Client: The target is the PRC-barrel domain-containing protein from Luteipulveratus mongoliensis.

Target sequence: MTTAAGTECDAVRVCNAVELNGRDLVGARVTGVVSSVYVDGSTGDRSLVHVWLMLDGKPVLFHTMSGVRILRSDIEKPYEMAELGGRVVVEESAGEPWDALVGRTITGVARLCPDLGEDGWLLRASGYQMAVMDLGDELVARLWPDASWGNLAVVELF

Starting minibinder: MSLLREQFERVVRIMREAREQGQPLKIFEEKSPSSRYYVEDLSGERYRIPKWLARPALAYAERQ

Backbone model:
């Protein structure tokens, strides 16, 4: 992992993780999905924090900070966030469209570049396509295509 | 240490320091082209944080 060397200071560093290019996912079978979710103790509101795709049995994290980043990183354990009145739980699901990826092989990846906002990824998996985007540093996934995205530049990675 | 844990621990540290000094927790939103959130410590340093962390921190601070 290359650290910043004086050109752009990223205040958040990825510890104990290896960042991947989206192309590195091609050929892998999705064997499971895991998510972490923040649960507000006063309202019960849920916020998706992270998603891991199990690729050939190995966890690959989808993270948001200035776009969607893809990292080889271990699954987090649940923990209390008592100072904020909530907790992070870990689930063996992330809901649709993530869950429908299980059993499919990733056959292609493209980078998605919106007019406004941060870049994301398009995952192609044997007749199933899913966009993963960073909206306000929140991870959002939807089936592709979806008219609500507006115009997105699609940059194929072969 | 995981990236999630680092972000949470930083916010908690800043909250505790602000509380000890009788200062409000400072969270800022920058909109261009999409929303970005920052927490500011007592020295004036700003650290980017995800929205899912900014919202509960603001809600907690408002309840004080």
């Amino acid at each position: 992992m290359t650290t910043a060397a004086g050109t752009e200071c990223d205040a958040v560093r990825v510890c104990n993780a290896v960042e991947l290019n989206g192309r590195d996912l091609v050929g892998a079978r999705v064997t499971g999905v895991v998510s972490s979710v923040y649960v507000d103790g006063s309202t019960g509101d849920r916020s998706l924090v992270h998603v891991w795709l199990m690729l050939d049995g190995k966890p690959v994290l989808f993270h948001t900070m200035s776009g969607v980043r893809i990292l080889r990183s271990d699954i987090e354990k649940p923990y209390e966030m008592a100072e904020l009145g909530g907790r992070v739980v870990v689930e063996e699901s992330a809901g649709e469209p993530w869950d429908a990826l299980v059993g499919r092989t990733i056959t292609g990846v493209a980078r998605l570049c919106p007019d406004l906002g941060e870049d994301g990824w398009l995952l192609r998996a044997s007749g199933y396509q899913m966009a993963v985007m960073d909206l306000g540093d929140e991870l959002v996934a939807r089936l592709w295509p979806d008219a609500s995205w507006g115009n997105l530049a699609v940059v194929e990675l072969f | 240490m995981s990236l999630l844990r680092e972000q949470f621990e930083r916010v908690v540290r800043i909250m505790r320091e602000a509380r000890e000094q009788g200062q409000p927790l400072k969270i800022f939103e920058e909109k261009s082209p999409s929303s970005r959130y920052y927490v500011e410590d007592l020295s004036g340093e700003r650290y980017r944080i995800p929205k899912w962390l900014a919202r509960p921190a603001l809600a907690y601070a408002e309840r004080q």

Consultant: All structures and binding changes here are computed predictions, not laboratory measurements.

Client: The first step is Y60Q, in the binder's second helix, where Tyr60 grazes target Glu83. Should it be avoided?

Consultant: Not necessarily; it is predicted to be neutral. Gln60 rests against Glu83 and contacts form elsewhere, without evident benefit. The starting design remains the current lead.

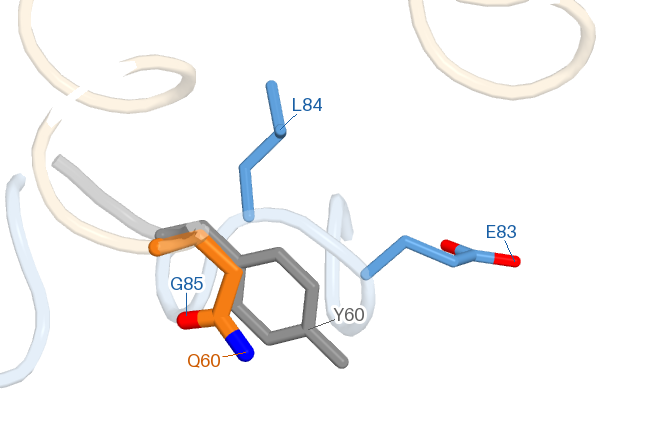
Y60Q near target Glu83, Leu84 and Gly85, with the old side chain gray, the new one orange and target residues blue. Throughout, dashed lines are the polar contacts of just the one model drawn; some don't hold up in repeat predictions, and the text doesn't count them.

Client: In the binder's first helix, Leu4 lies against target Val49, Glu76, Tyr79 and Val88. How does L4I change predicted affinity?

Consultant: It holds steady, so Leu4 stays. The binder shifts, and Ile4 meets target Val49 and His50. New contacts elsewhere may offset those the reshaped side chain gives up.

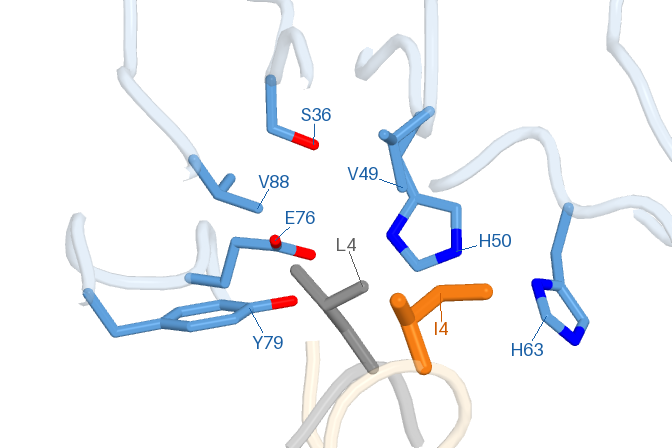
L4I among target Val49, His50, Glu76, Tyr79 and Val88.

Client: L4I/R63K also changes the binder's second helix, where Arg63 skims target Leu84. Is the pair an improvement?

Consultant: No; modelled binding is neither better nor worse, and neither substitution is kept. The binder shifts again, with Ile4 on target Val49 and His50, while Lys63 finds no stable partner.

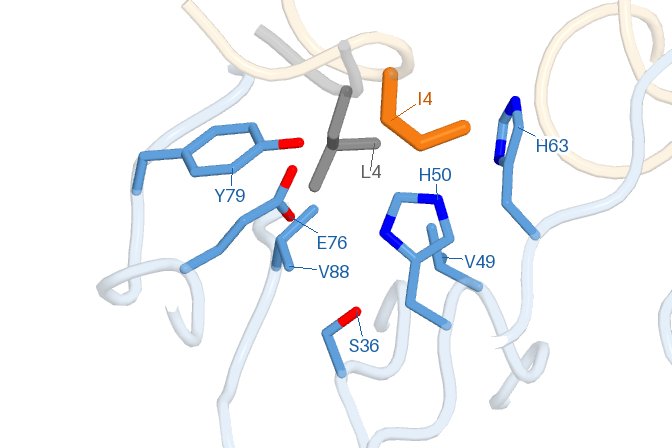
L4I from the paired step, with target Val49, His50 and Tyr79.

Client: Binder Arg10, in the first helix, has no lasting target contact, and loop residue Pro33 brushes target Leu116 and Gly117. Can R10F/P33H out-bind the current lead?

Consultant: No, it ties in the predictions and is set aside. His33 sits more firmly on those two residues, while Phe10 engages nothing. Binder Met15 loses target Leu84 and binder Trp52 loses target Tyr38, perhaps cancelling any gain.

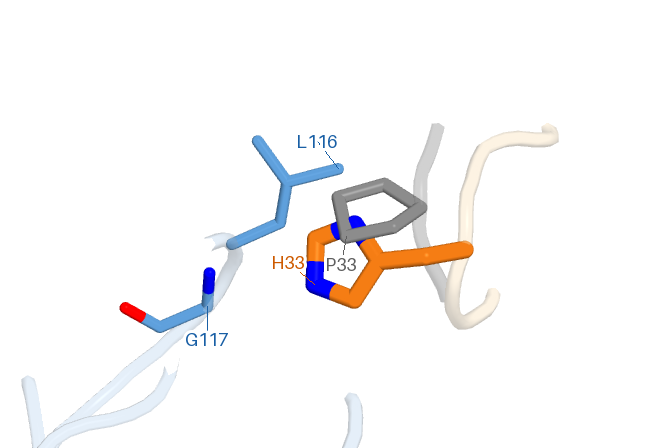
P33H beside target Leu116 and Gly117, with the old binder overlaid on the new pose.

Client: Pro56, in the binder's second helix, contacts target Tyr38 and Leu84. Can P56A be regarded as beneficial?

Consultant: Yes, it benefits predicted binding and becomes the current lead. Ala56 keeps only Tyr38, but the binder resettles: its Arg48 forms a salt bridge with target Glu118, Pro50 meets target Asp137, and Lys51 makes a backbone-to-backbone hydrogen bond with target Gly136. Proline lacks the amide hydrogen a helix uses, so alanine may relieve strain. Those three contacts also appear in neutral steps, so they cannot be the whole explanation.

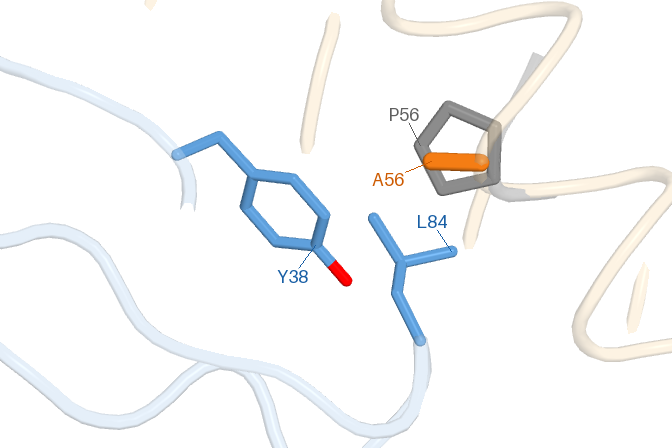
P56A with target Tyr38 and Leu84.

Client: Arg48, on the binder's third strand, now pairs with target Glu118 and Asp137. Does R48K outperform the current lead?

Consultant: No, it is predicted to underperform, so arginine stays. Lys48 holds only Asp137, and binder Trp52 loses its packing against target Glu138. Arginine's broad charged group probably spans two carboxylates better than lysine's single amine.

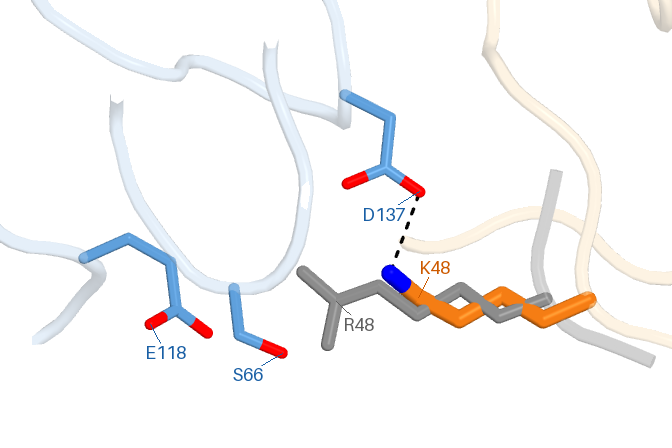
R48K with target Ser66, Glu118 and Asp137.

Client: Arg36, on the binder's second strand, also forms a salt bridge with target Glu118. Should R36Y be avoided?

Consultant: Not necessarily; it is computed to be neutral, though it is not adopted. Tyr36 hydrogen-bonds to Glu118 and leans on target Gly136 and Asp137, while binder Lys51 loses its backbone bond. The trade seems even, suggesting that position 36 need not be charged.

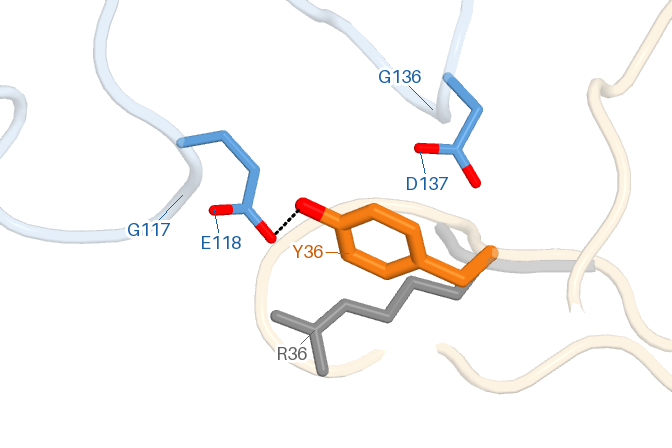
R36Y with target Glu118, Gly136 and Asp137.

Client: In the binder's second helix, Lys51 bonds to target Gly136 and lies against Glu138, while Tyr60 covers target Glu83, Leu84 and Gly85. What does K51V/Y60L do to predicted affinity?

Consultant: It falls, and the pair is dropped. Val51 keeps both contacts, but Leu60 reaches only Leu84. Binder Trp52 also loses target Glu138, and binder Met15 loses Leu84. Valine's poor fit in helices or leucine's smaller surface could be responsible; this step cannot separate them.

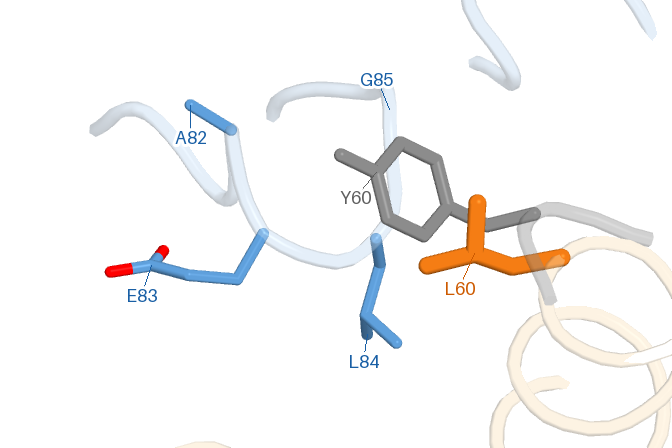
Y60L with target Glu83, Leu84 and Gly85.

Client: Binder Pro33 now rests on target Leu116. Does P33Q represent an improvement?

Consultant: No; expected binding is about the same, and proline stays. Gln33 makes the same contact, so this loop position appears tolerant.

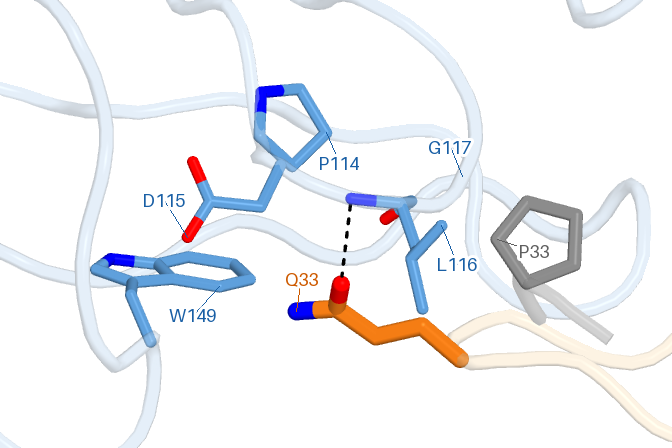
P33Q near target Leu116 and Gly117, with the old binder overlaid on the new pose.

Client: K51E/Y60F returns to binder Lys51, beside target Glu138, and binder Tyr60, over target Glu83 to Gly85. Can it out-bind the current lead?

Consultant: No, it falls short in the predictions and is discarded. Phe60 preserves tyrosine's contacts. Glu51 keeps the backbone bond but brings a negative charge close to Glu138. Repulsion is the likely cause, although the missing hydroxyl could contribute.

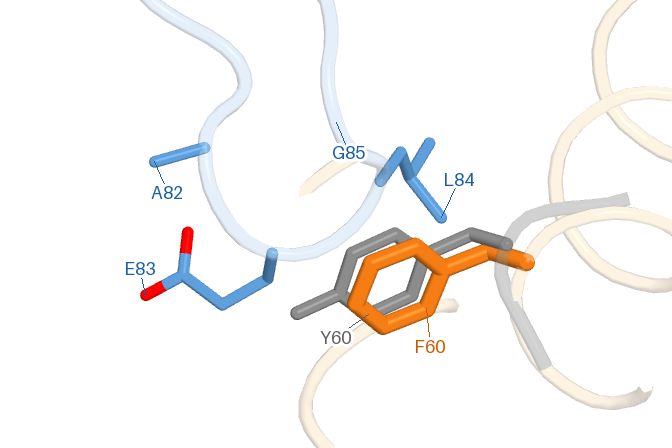
Y60F with target Glu83, Leu84 and Gly85.

Client: Gln7, in the binder's first helix, only just reaches target Met65. Is Q7I beneficial?

Consultant: Yes, modelled binding improves, making this the current lead. Ile7 still only grazes Met65, but binder Arg48 and Pro50 now settle against that methionine. A less polar neighbor may help them close around it, so the benefit looks indirect.

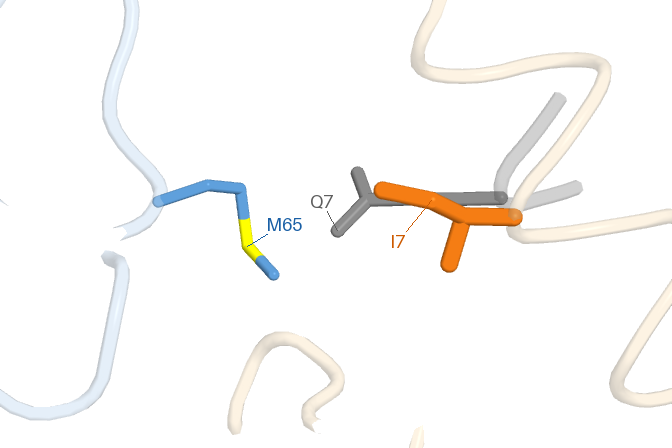
Q7I beside target Met65.

Client: Binder Lys51 still contacts target Gly136 and Glu138. Does K51E alone outperform the current lead?

Consultant: No, predicted binding is far worse, and lysine stays. Glu51 retains the backbone bond but no longer packs against Glu138, whose like charge remains close. Binder Pro50 also loses target Met65. With the substitution isolated, repulsion from this acidic patch becomes a stronger explanation.

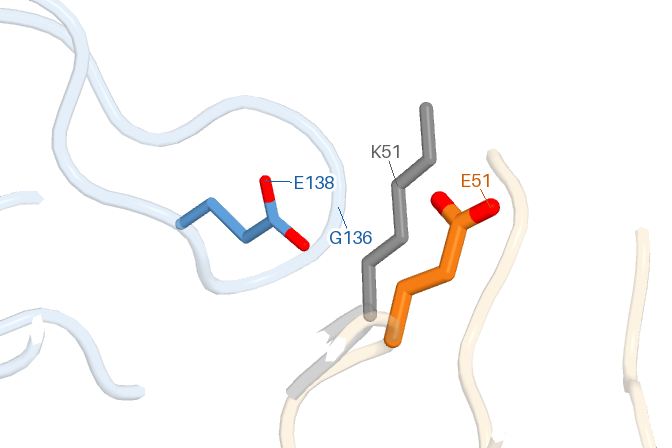
K51E with target Gly136 and Glu138.

Client: Binder Glu6, in the first helix, has no regular target partner, and loop residue Ser35 skims target Gly136. Should E6S/S35H be avoided?

Consultant: Not necessarily; the prediction is neutral, and the current lead stands. Ser6 stays unengaged and His35 only brushes Gly136, so both probably lie too far out to matter much.

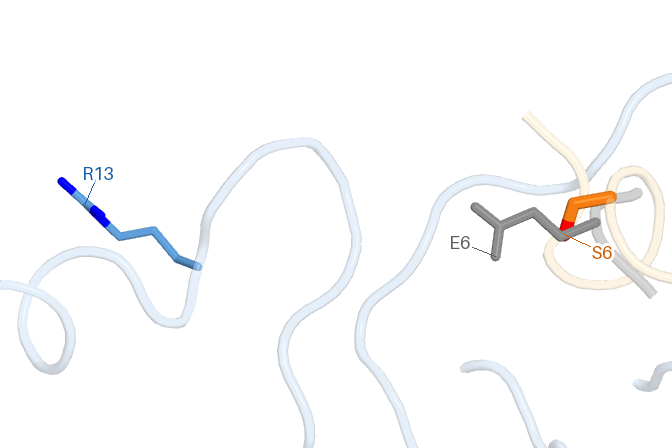
E6S with target Arg13.

Client: Binder Ile7 grazes target Met65, and binder Tyr60 now lies on target Glu83 and Leu84. Describe the change in predicted affinity with I7V/Y60Q.

Consultant: It rises, and both substitutions enter the current lead. Val7 has no persistent target contact, while Gln60 keeps both partners. Binder Arg63 gains a hydrogen bond to Leu84's backbone, but the first helix loses contacts with target Val49 and Tyr79. These changes do not clearly explain the gain. Y60Q alone is neutral in the starting design, but that background differs, so neither substitution can take the credit.

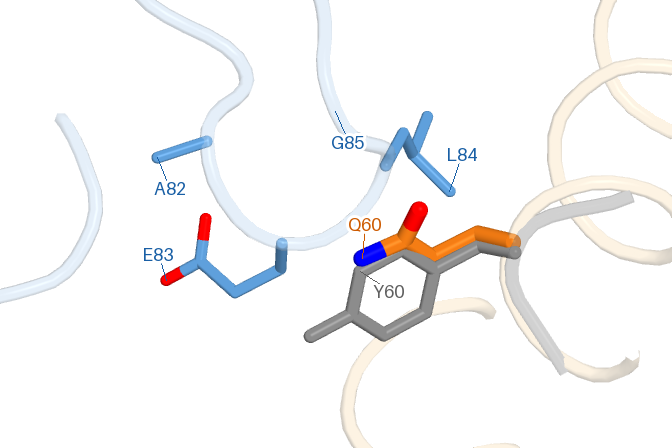
Y60Q with target Ala82, Glu83, Leu84 and Gly85.

Client: Trp52, in the binder's second helix, nestles among target Tyr38, Ser47, Val49, Met81 and Glu138, and its backbone hydrogen-bonds to Glu138. Is W52F an improvement?

Consultant: No, it is a predicted regression, so tryptophan stays. Phe52 loses Val49 and Met81 while keeping the rest, and binder Lys51 slips off Glu138. A single ring seems too small to reach the hydrophobic part of this site.

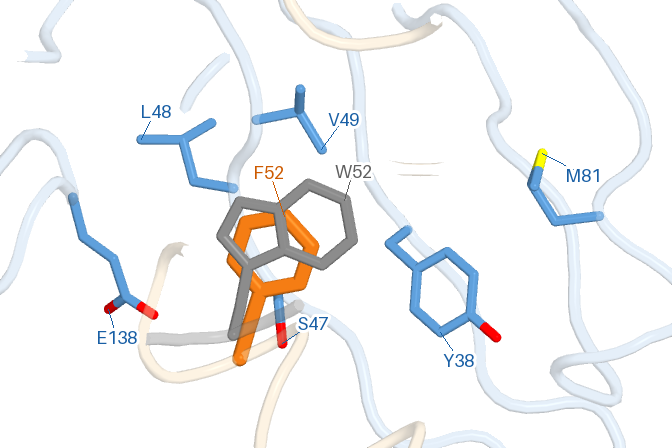
W52F among target Tyr38, Ser47, Val49, Met81 and Glu138.

Client: Phe8, in the binder's first helix, sits on target Met81 and Leu84. Binder Ser35 brushes target Gly136, and Leu53, in the second helix, skims target Leu84. Can F8Y/S35G/L53M out-bind the current lead?

Consultant: Yes, it is predicted to, and all three carry forward. Tyr8 keeps its packing and adds hydrogen bonds to target Glu83 and the backbones of Ala82 and Glu83. Gly35 and Met53 touch the target only lightly. Binder Arg48 gains a salt bridge with target Asp134 and binder Ala56 reaches Leu84, though binder Ser2 and Arg63 each lose a hydrogen bond. Tyrosine's hydroxyl plausibly suits the polar rim of this hydrophobic patch, but no variant isolates it.

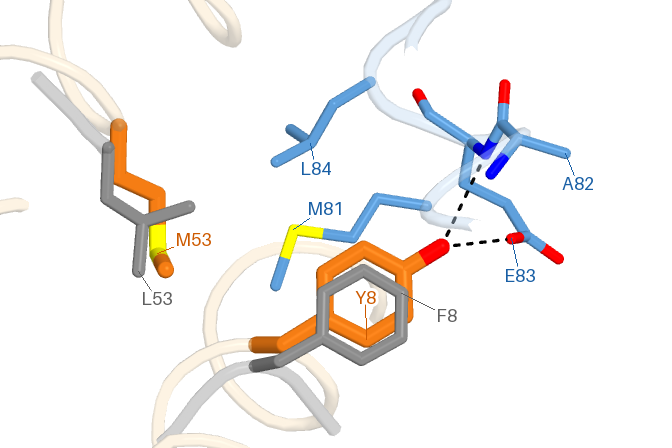
F8Y and L53M with target Met81, Ala82, Glu83 and Leu84.

Client: Binder Leu4 now rests only on target His50. Does L4I outperform the current lead in this setting?

Consultant: No, they are expected to perform alike, and leucine stays. Ile4 adds target Val49 and nearby contacts rearrange, but either hydrophobic shape again seems adequate.

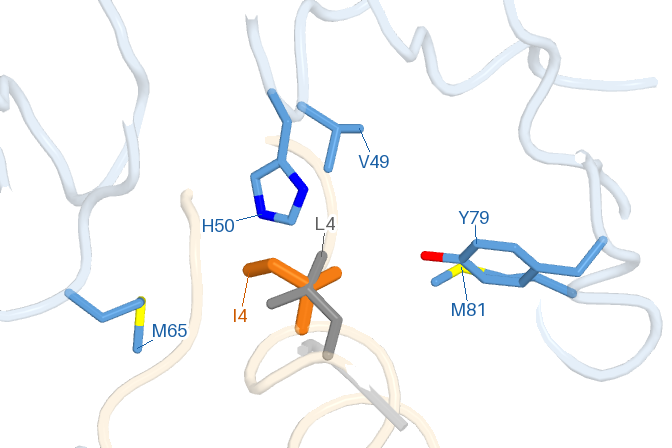
L4I with target Val49, His50, Met65 and Tyr79.

Client: Met1, at the binder's tip, lightly touches target Cys15 and Glu76. Can M1L be regarded as beneficial?

Consultant: No, it is inconsequential for predicted binding and is not kept. Leu1 merely grazes Glu76, consistent with a peripheral position.

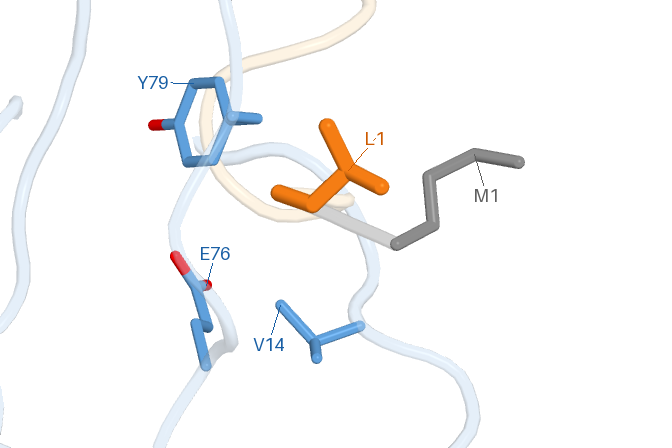
M1L with target Val14, Glu76 and Tyr79.

Client: Which design comes out best overall?

Consultant: The one carrying Q7V/F8Y/S35G/L53M/P56A/Y60Q. Its predicted binding is far better than the starting design's, and its interface is modelled with confidence.

Final sequence: MSLLREVYERVVRIMREAREQGQPLKIFEEKSPSGRYYVEDLSGERYRIPKWMARAALAQAERQ

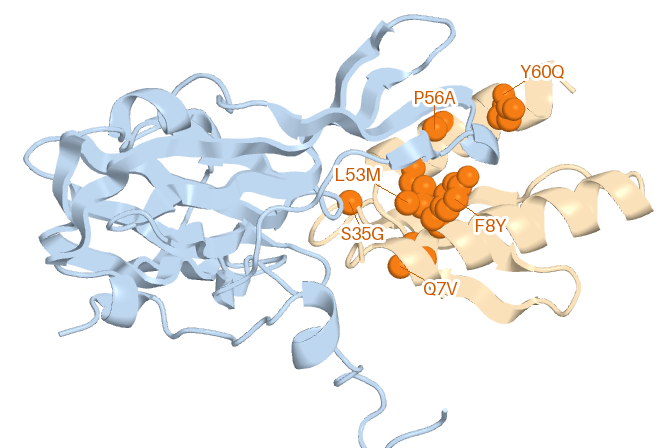
The final complex, with the target pale blue, the binder pale orange and side chains that differ from the start as orange spheres.

Client: What does this target want from a binder?

Consultant: The predictions favor positive charge facing the target's acidic patch: arginine at binder position 48 to span Glu118, Asp134 and Asp137, and lysine at 51 beside Glu138, with its backbone bonded to Gly136.

For the target's hydrophobic surface, they favor tryptophan at 52 across Tyr38, Val49 and Met81, and alanine over proline at 56. An aromatic ring at 8 covers target Met81 and Leu84, with tyrosine adding hydrogen bonds. Binder Tyr8, Val7 and Gln60, however, are supported only in combinations.

They disfavor lysine at 48, phenylalanine at 52 and especially glutamate at 51. Binder positions 1, 4, 33 and 36 tolerate the substitutions tried, and extra contacts there bring no predicted gain.